Side-chain changes in a nanobody against a RimJ/RimL family N-acetyltransferase

The target is an N-acetyltransferase of the RimJ/RimL family. The site spans helices, strands and loops, and mixes aromatic side chains with many arginines and acidic residues.

Target sequence: MADITLRLWSEDDLWLLHRANTAEMTAHLNGPESDAEVADRHARYLRYVETGEARMFVIRHGTQEVGSIGYWSVRWREQDAFETGWFVLPEAQGQGIAGRAVGLLRDDISSQGGDSRPLVAFPETDNPASNAVCRRAGLQLVGTITASFRGADLTMNEWVLDGYERRGS

Starting nanobody: EVQLVESGGGLVQPGRSLTLSCAASGFKFSFLEEGWYRQAPGKQRELVAAINIMFIHYADSVKGRFTISRDNAKNSIYLQMNSLRPEDTALYYCARLELTGSNKPEIYWGQGTQVTVSS

A model of the two together, with the target as the first chain:
């Protein structure tokens, strides 16, 4: 059984963005990016890690790099929270990898001193795979947002992991 | 009071560059998306570029020439416009999509900065 692990995004990870840059994987976005745009995204991920704007990771399944996941600070429902987003390459989908990776983010958040902040995700309502990831990772559905993104109206579910428990026993 | 303040517009010759800046202040909540829009005379306002932590989106007409960026410490976004053309002439607006305290999304607009590209 292959373990899921996370490691911070590094200079050697550009190829992973190229592998994710397909019509299928970008269909709900702006379509595939040019080579220059992919290089720019790689540079942004490196900068985020360096500056602390976001913690961006490569998802490993055993010895294979299979996707990316990250988290960053947001204000949500009048409180500080962390938002997450991810992708898993098509050949690695359907194996519960994304949900396990979301679970590992709580460990990283704890190691960075952020235990008091909920973790939120905002998948589109018509994205059944991402919503299933949230449900299987133990997030609770608490509402929806309808907003104009990139010139189109989108409806997104609000999923939250409140759950880092302070225990008095 | 929330504000978005654009700067950096002006009159330039074709082929030259400009950098637009947009400083945000007074916002209490994290944005879902920030971006630049433009409106040429007689045309509808159109998206130029949008940015959030995971994604950047460009209109097809500006890809490869314009670059959006964000400076989180200054709560500002920028638009580097290279190889400017007469058809880039427009009033450029900064926009910020944010969840409010009631978790309702709202779009905030700046007043705009004019970019004119002509010989």
């Amino acid at each position: 059984m292959a373990d899921i692990t996370l490691r911070l995004w590094s200079e050697d990870d550009l190829w992973l963005l190229h592998r994710a840059n397909t019509a299928e994987m970008t269909a709900h976005l702006n379509g595939p990016e040019s080579d220059a745009e992919v290089a720019d995204r790689h540079a942004r991920y490196l900068r985020y890690v360096e500056t602390g704007e976001a913690r961006m990771f490569v998802i490993r399944h055993g010895t294979q790099e299979v996707g990316s996941i990250g988290y960053w600070s947001v204000r949500w429902r009048e409180q500080d929270a962390f938002e997450t987003g991810w992708f898993v390459l098509p050949e690695a989908q359907g194996q519960g990898i994304a949900g396990r990776a979301v679970g590992l983010l709580r460990d990283d958040i704890s190691s960075q001193g952020g235990d008091s902040r909920p973790l939120v995700a905002f998948p589109e309502t018509d994205n059944p795979a991402s919503n299933a990831v949230c449900r299987r990772a133990g997030l609770q559905l608490v509402g929806t947002i309808t907003a104009s993104f990139r010139g189109a109206d989108l409806t997104m579910n609000e999923w939250v992991l409140d759950g880092y428990e302070r225990r008095g026993s | 009071e929330v504000q978005l303040v654009e700067s950096g517009g002006g009159l330039v010759q074709p082929g030259r560059s400009l950098t637009l800046s947009c400083a945000a202040s007074g916002f209490k909540f994290s944005f879902l998306e920030e971006g630049w829009y433009r409106q040429a005379p007689g045309k509808q306002r159109e998206l130029v570029a949008a940015i959030n932590i995971m994604f950047i989106h460009y209109a097809d007409s500006v890809k490869g020439r314009f670059t959006i960026s964000r400076d989180n410490a200054k709560n500002s976004i920028y638009l580097q416009m290279n190889s400017l053309r007469p058809e880039d002439t427009a009033l450029y607006y900064c926009a910020r999509l944010e969840l409010t305290g009631s978790n309702k999304p709202e779009i905030y607009w700046g007043q705009g900065t004019q970019v004119t590209v002509s010989s």

None of these binders has been made or assayed; both the structures and the binding effects are computed. Numbering is sequential along each chain, not by an antibody scheme.

At the outset, the binder's CDR1 lies against target Val74, Arg75 and Phe149. CDR2 meets target Tyr48, Met56 and Trp72 and reaches the loop at Leu29 and Asn30, while CDR3 covers the target strand from Ile145 to Phe149.

With tyrosine in place of Ser30 and asparagine in place of Ser102, predicted binding is preserved. In CDR1, the tyrosine gives up serine's hydrogen bond to the backbone of target Arg75 but lies along Ser73 to Arg75, perhaps an even trade. Position 102 in CDR3 loses only a glancing contact with target Glu78. The starting design remains the running best.

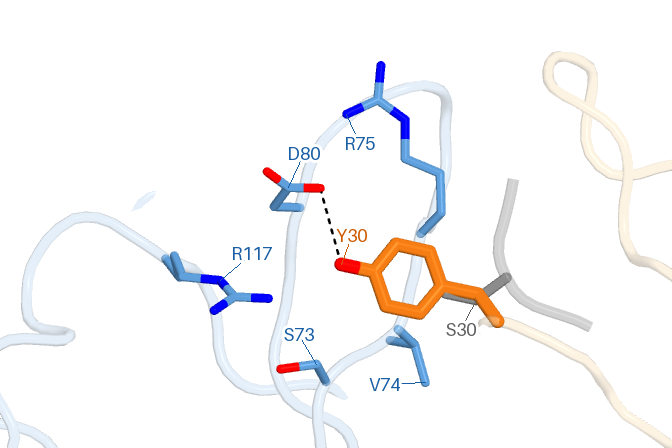
Tyrosine in place of Ser30 beside target Ser73, Val74 and Arg75, with the old side chain gray, the new one orange and target residues blue. Dashes in these pictures mark polar contacts in a single prediction; some don't hold up in repeat predictions, and the text doesn't count them.

The mutant with tyrosine in place of Leu99 and leucine in place of Gly101 should bind less avidly than the running best. These CDR3 residues add packing against target Phe122 and Glu78, but binder Leu97 leaves target Phe149 and binder Ile53 loses its backbone hydrogen bond to target Tyr48. The extra bulk may unsettle the fit elsewhere.

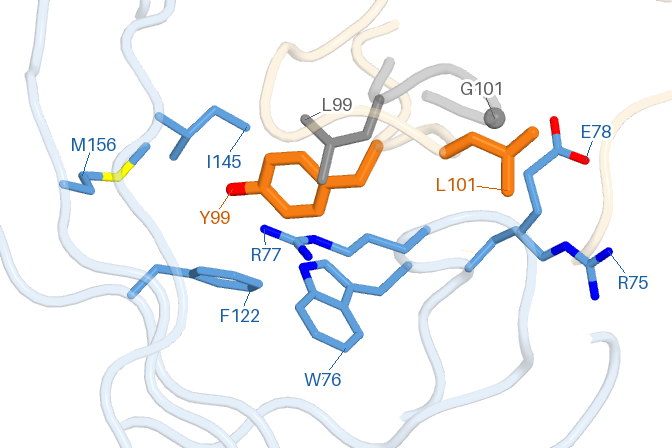
Tyrosine in place of Leu99 and leucine in place of Gly101, with target Glu78, Phe122 and Ile145.

Expected affinity with leucine in place of Ile53 is reduced. This CDR2 isoleucine nestles against target Tyr48, Ala54 and Trp72. The mutant cannot be placed reliably, so its contacts are unknown, but since both residues are hydrophobic and equal in size, shape is the likely issue.

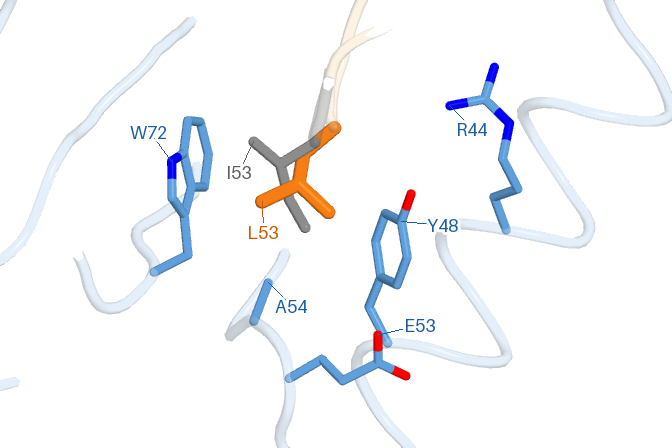
Leucine in place of Ile53, with target Tyr48, Ala54 and Trp72.

The calculations indicate that glutamate in place of Ile53, with phenylalanine in place of Met54, strongly disfavors complex formation. The original pair sits on a largely nonpolar patch, the methionine against target Met56 and Trp72. No dependable pose emerges. A carboxylate near target Glu53 could be costly, as could a rigid ring replacing a flexible chain.

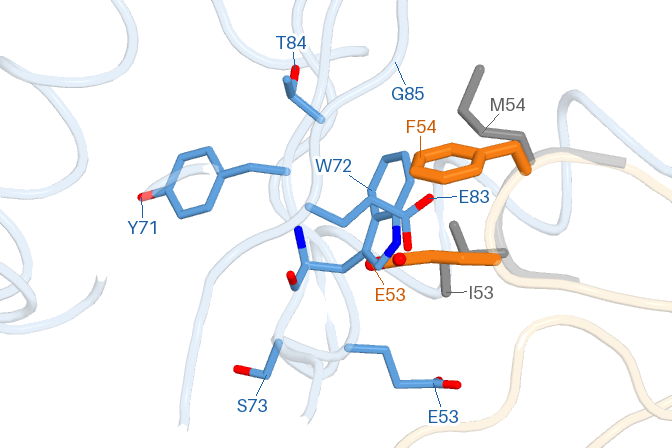
Glutamate in place of Ile53 and phenylalanine in place of Met54, laid onto the earlier pose, with target Glu53, Trp72 and Gly85.

Threonine in place of Ile53 and alanine in place of Gly101 are predicted to make the nanobody bind no differently. Threonine keeps the backbone hydrogen bond to target Tyr48 and the packing against Tyr48 and Trp72, while alanine rests on target Glu78. Threonine branches at the beta carbon as isoleucine does, which may be why it is tolerated where leucine is not.

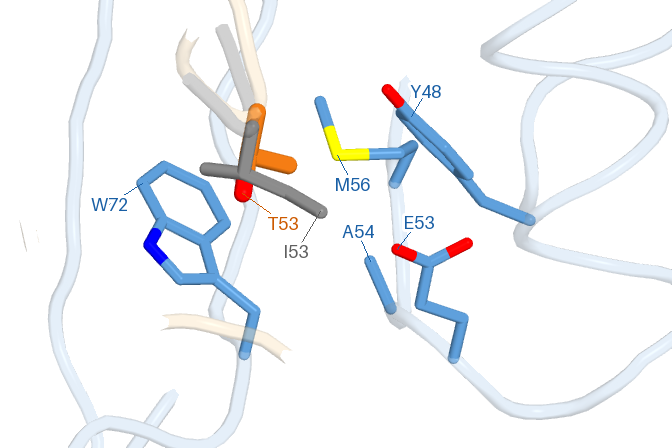
Threonine in place of Ile53, with target Tyr48, Ala54 and Trp72.

Putting asparagine in place of Ser30 and serine in place of Glu33 lowers computed affinity. The asparagine touches target Ser73 instead of Val74 and Arg75, and the short serine hardly reaches target Phe149, on which the glutamate lay. Since position 30 has already accepted tyrosine, suspicion falls on position 33, though these CDR1 mutations are not separated.

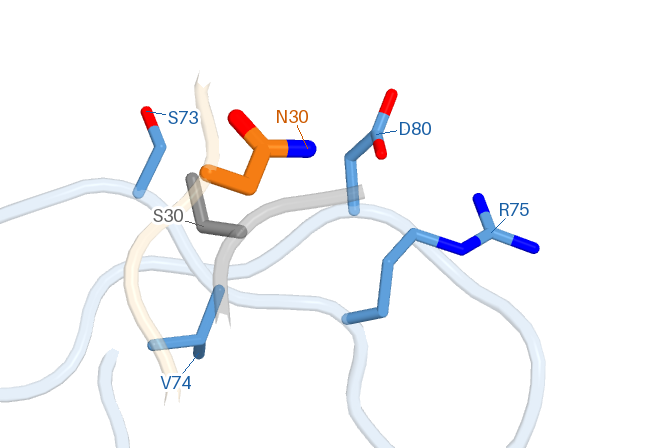
Asparagine in place of Ser30, the old binder laid onto the new pose, with target Ser73, Val74 and Arg75.

With threonine in place of Ser30 and valine in place of Leu32, modelled binding is about the same. Neither new residue holds a lasting contact. The leucine only grazed target Ala147 and Met156, so little is lost there, and the serine's hydrogen bond to target Arg75 again looks dispensable.

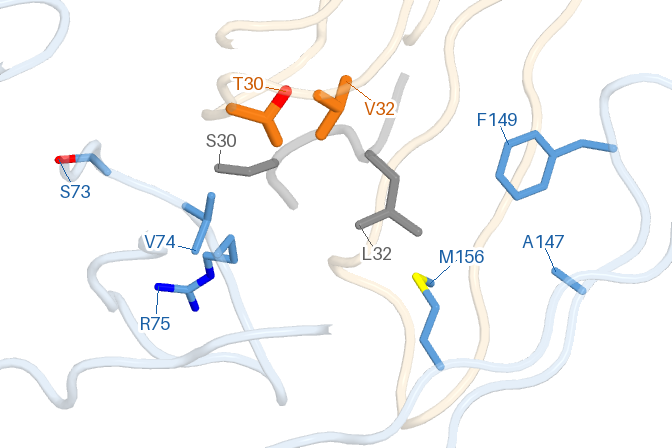
Threonine in place of Ser30 and valine in place of Leu32, with target Val74, Arg75, Ala147 and Met156.

The mutant with arginine in place of Leu32 and proline in place of Asn103 should bind more avidly than the running best. Local contacts do not explain this: arginine merely brushes target Arg75, and proline trades a hydrogen bond to target Glu158 and packing on Arg77 for a light touch near Ile145. Elsewhere, binder Phe31 gains packing on target Tyr48 and Glu53, while the backbone bond from binder Ile53 is lost. Proline may stiffen CDR3 usefully, but either mutation could be responsible. Both are carried forward.

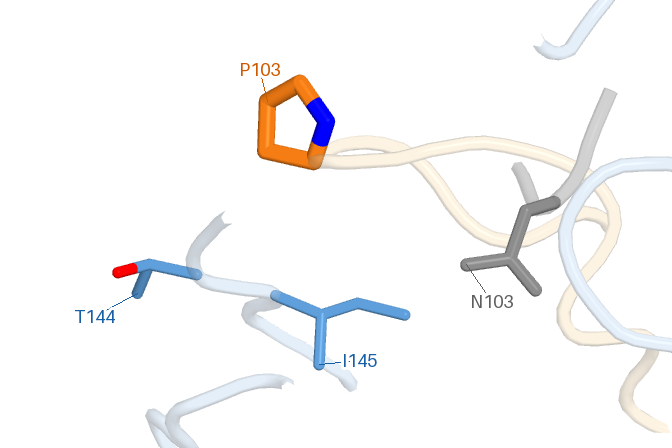
Proline in place of Asn103, the old binder laid onto the new pose, with target Thr144 and Ile145.

Predicted affinity with glycine in place of Asn52 and alanine in place of Ile56 is improved. Position 52 still just skims target Arg44, and position 56 stops packing against it. The gains lie elsewhere: binder Ile53 recovers its backbone bond to target Tyr48, binder Met54 reaches target Tyr45, and binder Arg32 forms a salt bridge with target Glu83. Some other contacts go, but smaller residues may let CDR2 settle better. This mutant becomes the running best.

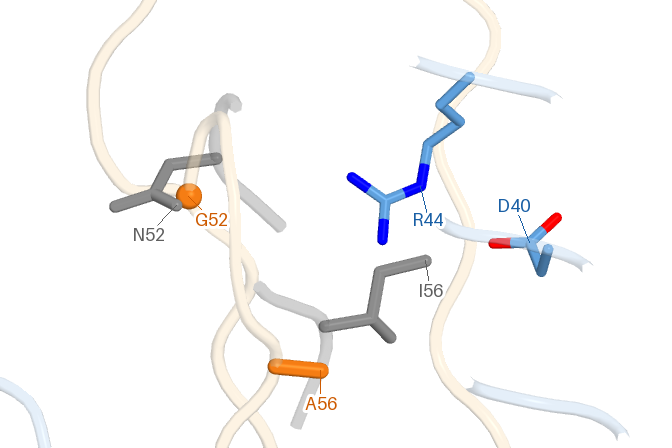
Glycine in place of Asn52 and alanine in place of Ile56, with target Asp40 and Arg44.

By calculation, methionine in place of Glu34 together with glutamate in place of Ile53 heavily disfavors the complex. Binder Glu34 in CDR1 had only marginal contact with target Phe149, whereas the isoleucine lay against target Tyr48 and Trp72. The new pose is too uncertain to read. Both mutants with glutamate at 53 fall far behind, suggesting that this patch rejects the charge, although each has a second mutation.

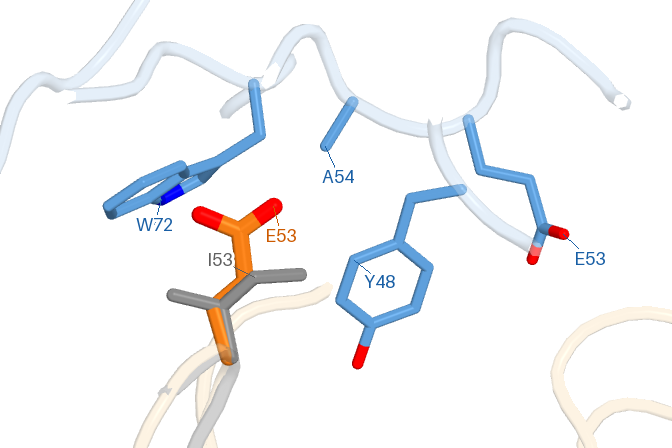
Glutamate in place of Ile53, laid onto the earlier pose, with target Tyr48, Glu53 and Trp72.

Arginine in place of Pro103 is expected to make the nanobody bind far worse. The proline scarcely touched the target, and arginine adds a hydrogen bond to the backbone of target Thr144. However, the main-chain bonds from binder Leu99 to target Arg77 and from binder Thr100 to target Arg75 disappear. Proline probably holds CDR3 in a shape that permits this pairing.

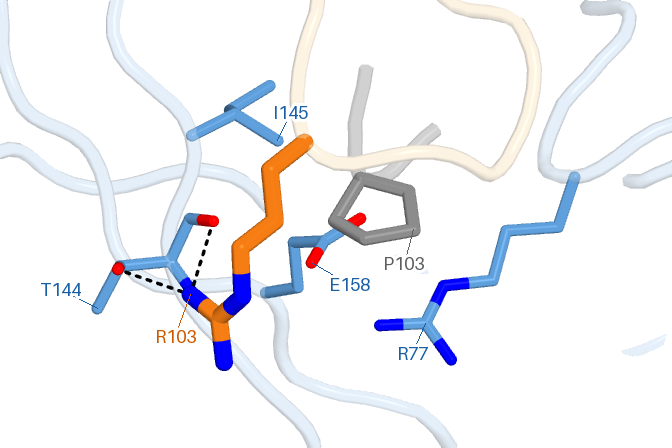
Arginine in place of Pro103, with target Arg77, Thr144, Ile145 and Glu158.

Putting isoleucine in place of His57 raises predicted affinity. This CDR2 position keeps its packing on target Leu29 and Arg150 and releases target Asn30, which now hydrogen bonds to binder Asp60. Binder Phe55 also exchanges target Arg41 for Arg150. An aliphatic side chain plausibly suits the leucine and the arginine's nonpolar stem better than an imidazole does. The mutation joins the running best.

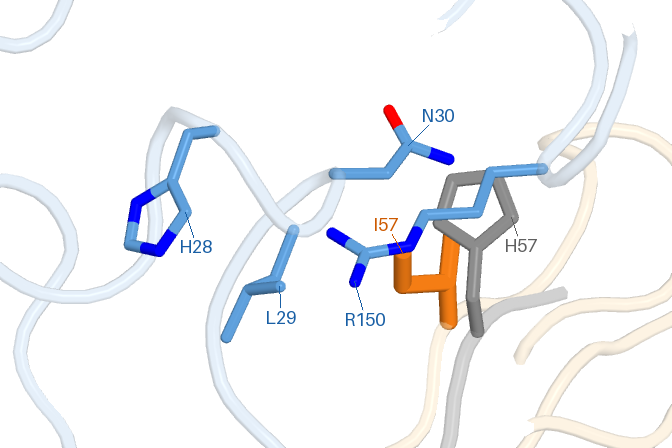
Isoleucine in place of His57, with target Leu29, Asn30 and Arg150.

With valine in place of Phe31 and glutamine in place of Glu33, computed binding is impaired. Valine retains contact with target Trp72 but loses Tyr48, Glu53 and a main-chain bond to Ser73. Neutral glutamine forfeits both the salt bridge to target Arg150 and the packing on Phe149. Either loss in CDR1 could account for the decline.

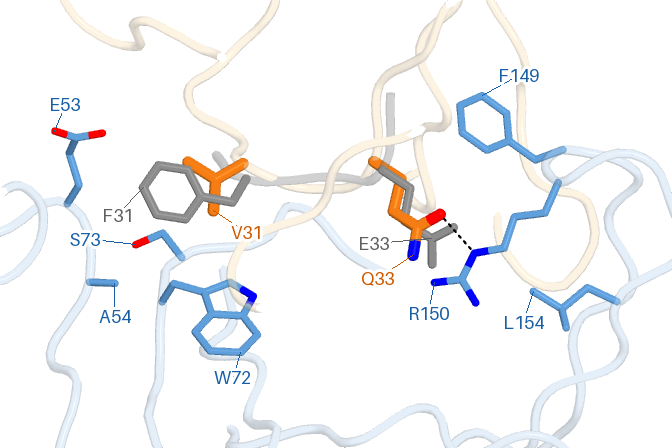
Valine in place of Phe31 and glutamine in place of Glu33, with target Glu53, Trp72, Phe149 and Arg150.

The mutant with lysine in place of Tyr58 and tyrosine in place of Thr100 should bind much as the running best does. In CDR2, lysine turns packing on target Glu37 into a salt bridge and keeps the backbone bond to target Asn30. In CDR3, tyrosine preserves the main-chain pairing with target Arg75, Arg77 and Glu78. Both positions seem to work mainly through their backbones, and neither mutation is kept.

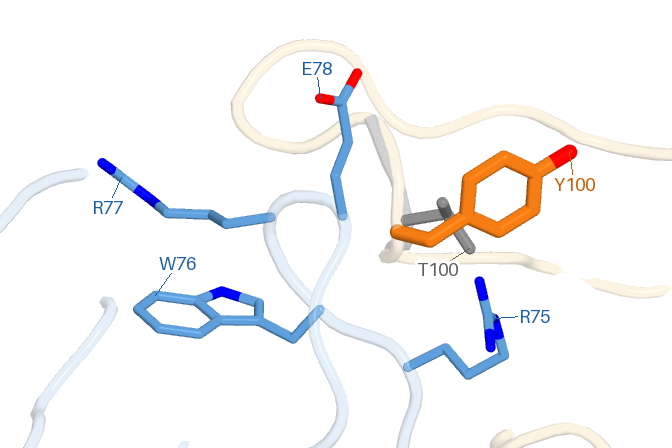
Tyrosine in place of Thr100, with target Arg75, Trp76, Arg77 and Glu78.

Modelled affinity with tyrosine in place of Arg32 is essentially unchanged. The arginine's salt bridge to target Glu83 and contact with Val74 give way to packing on Arg75, and the pose shifts. Binder Phe31 gains contacts along target Ser73 to Arg75, while binder Glu33 leaves target Phe149 and Arg150. These changes apparently cancel, and the arginine stays.

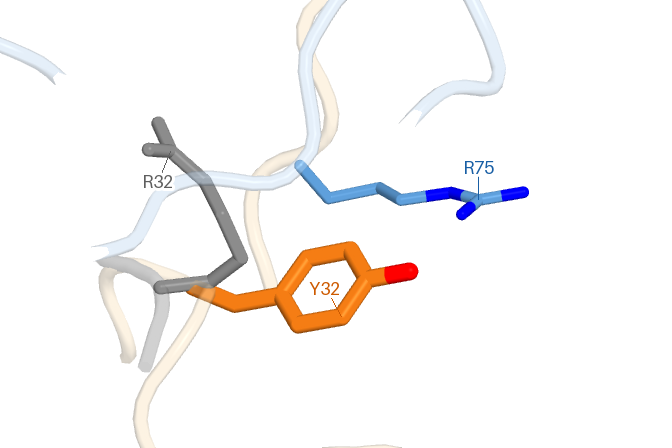
Tyrosine in place of Arg32, the old binder laid onto the new pose, with target Arg75.

The best design overall has arginine in place of Leu32, glycine in place of Asn52, alanine in place of Ile56, isoleucine in place of His57 and proline in place of Asn103. It is predicted to bind far better than the start, with a confidently modelled interface.

Final sequence: EVQLVESGGGLVQPGRSLTLSCAASGFKFSFREEGWYRQAPGKQRELVAAIGIMFAIYADSVKGRFTISRDNAKNSIYLQMNSLRPEDTALYYCARLELTGSPKPEIYWGQGTQVTVSS

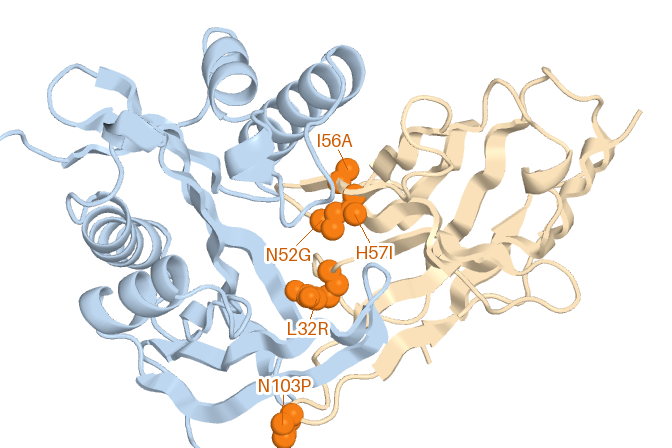
The final complex, with the target pale blue, the binder pale orange and side chains that differ from the start as orange spheres.

The predictions favor a binder that covers the target's patch around Tyr48, Met56 and Trp72 with well-fitted hydrophobic residues: phenylalanine at 31, a beta-branched residue at 53 and methionine at 54. They favor small residues at binder positions 52 and 56, taken as a pair, and an aliphatic one at 57 against target Leu29 and Arg150. Glutamate at binder position 33 suits target Phe149 and Arg150, although a shifted pose can do without those contacts. In CDR3, proline at 103 appears to support main-chain pairing with target Arg75 to Glu78. Binder positions 30, 32, 58 and 100 allow some variety.

The changes to avoid are leucine at 53 and arginine at 103 and, on the evidence of paired mutations, glutamate at 53, added bulk at 99 and 101, a smaller residue at 31 and a neutral one at 33. Throughout, a new side-chain contact seems to count for less than how the whole loop sits on the target.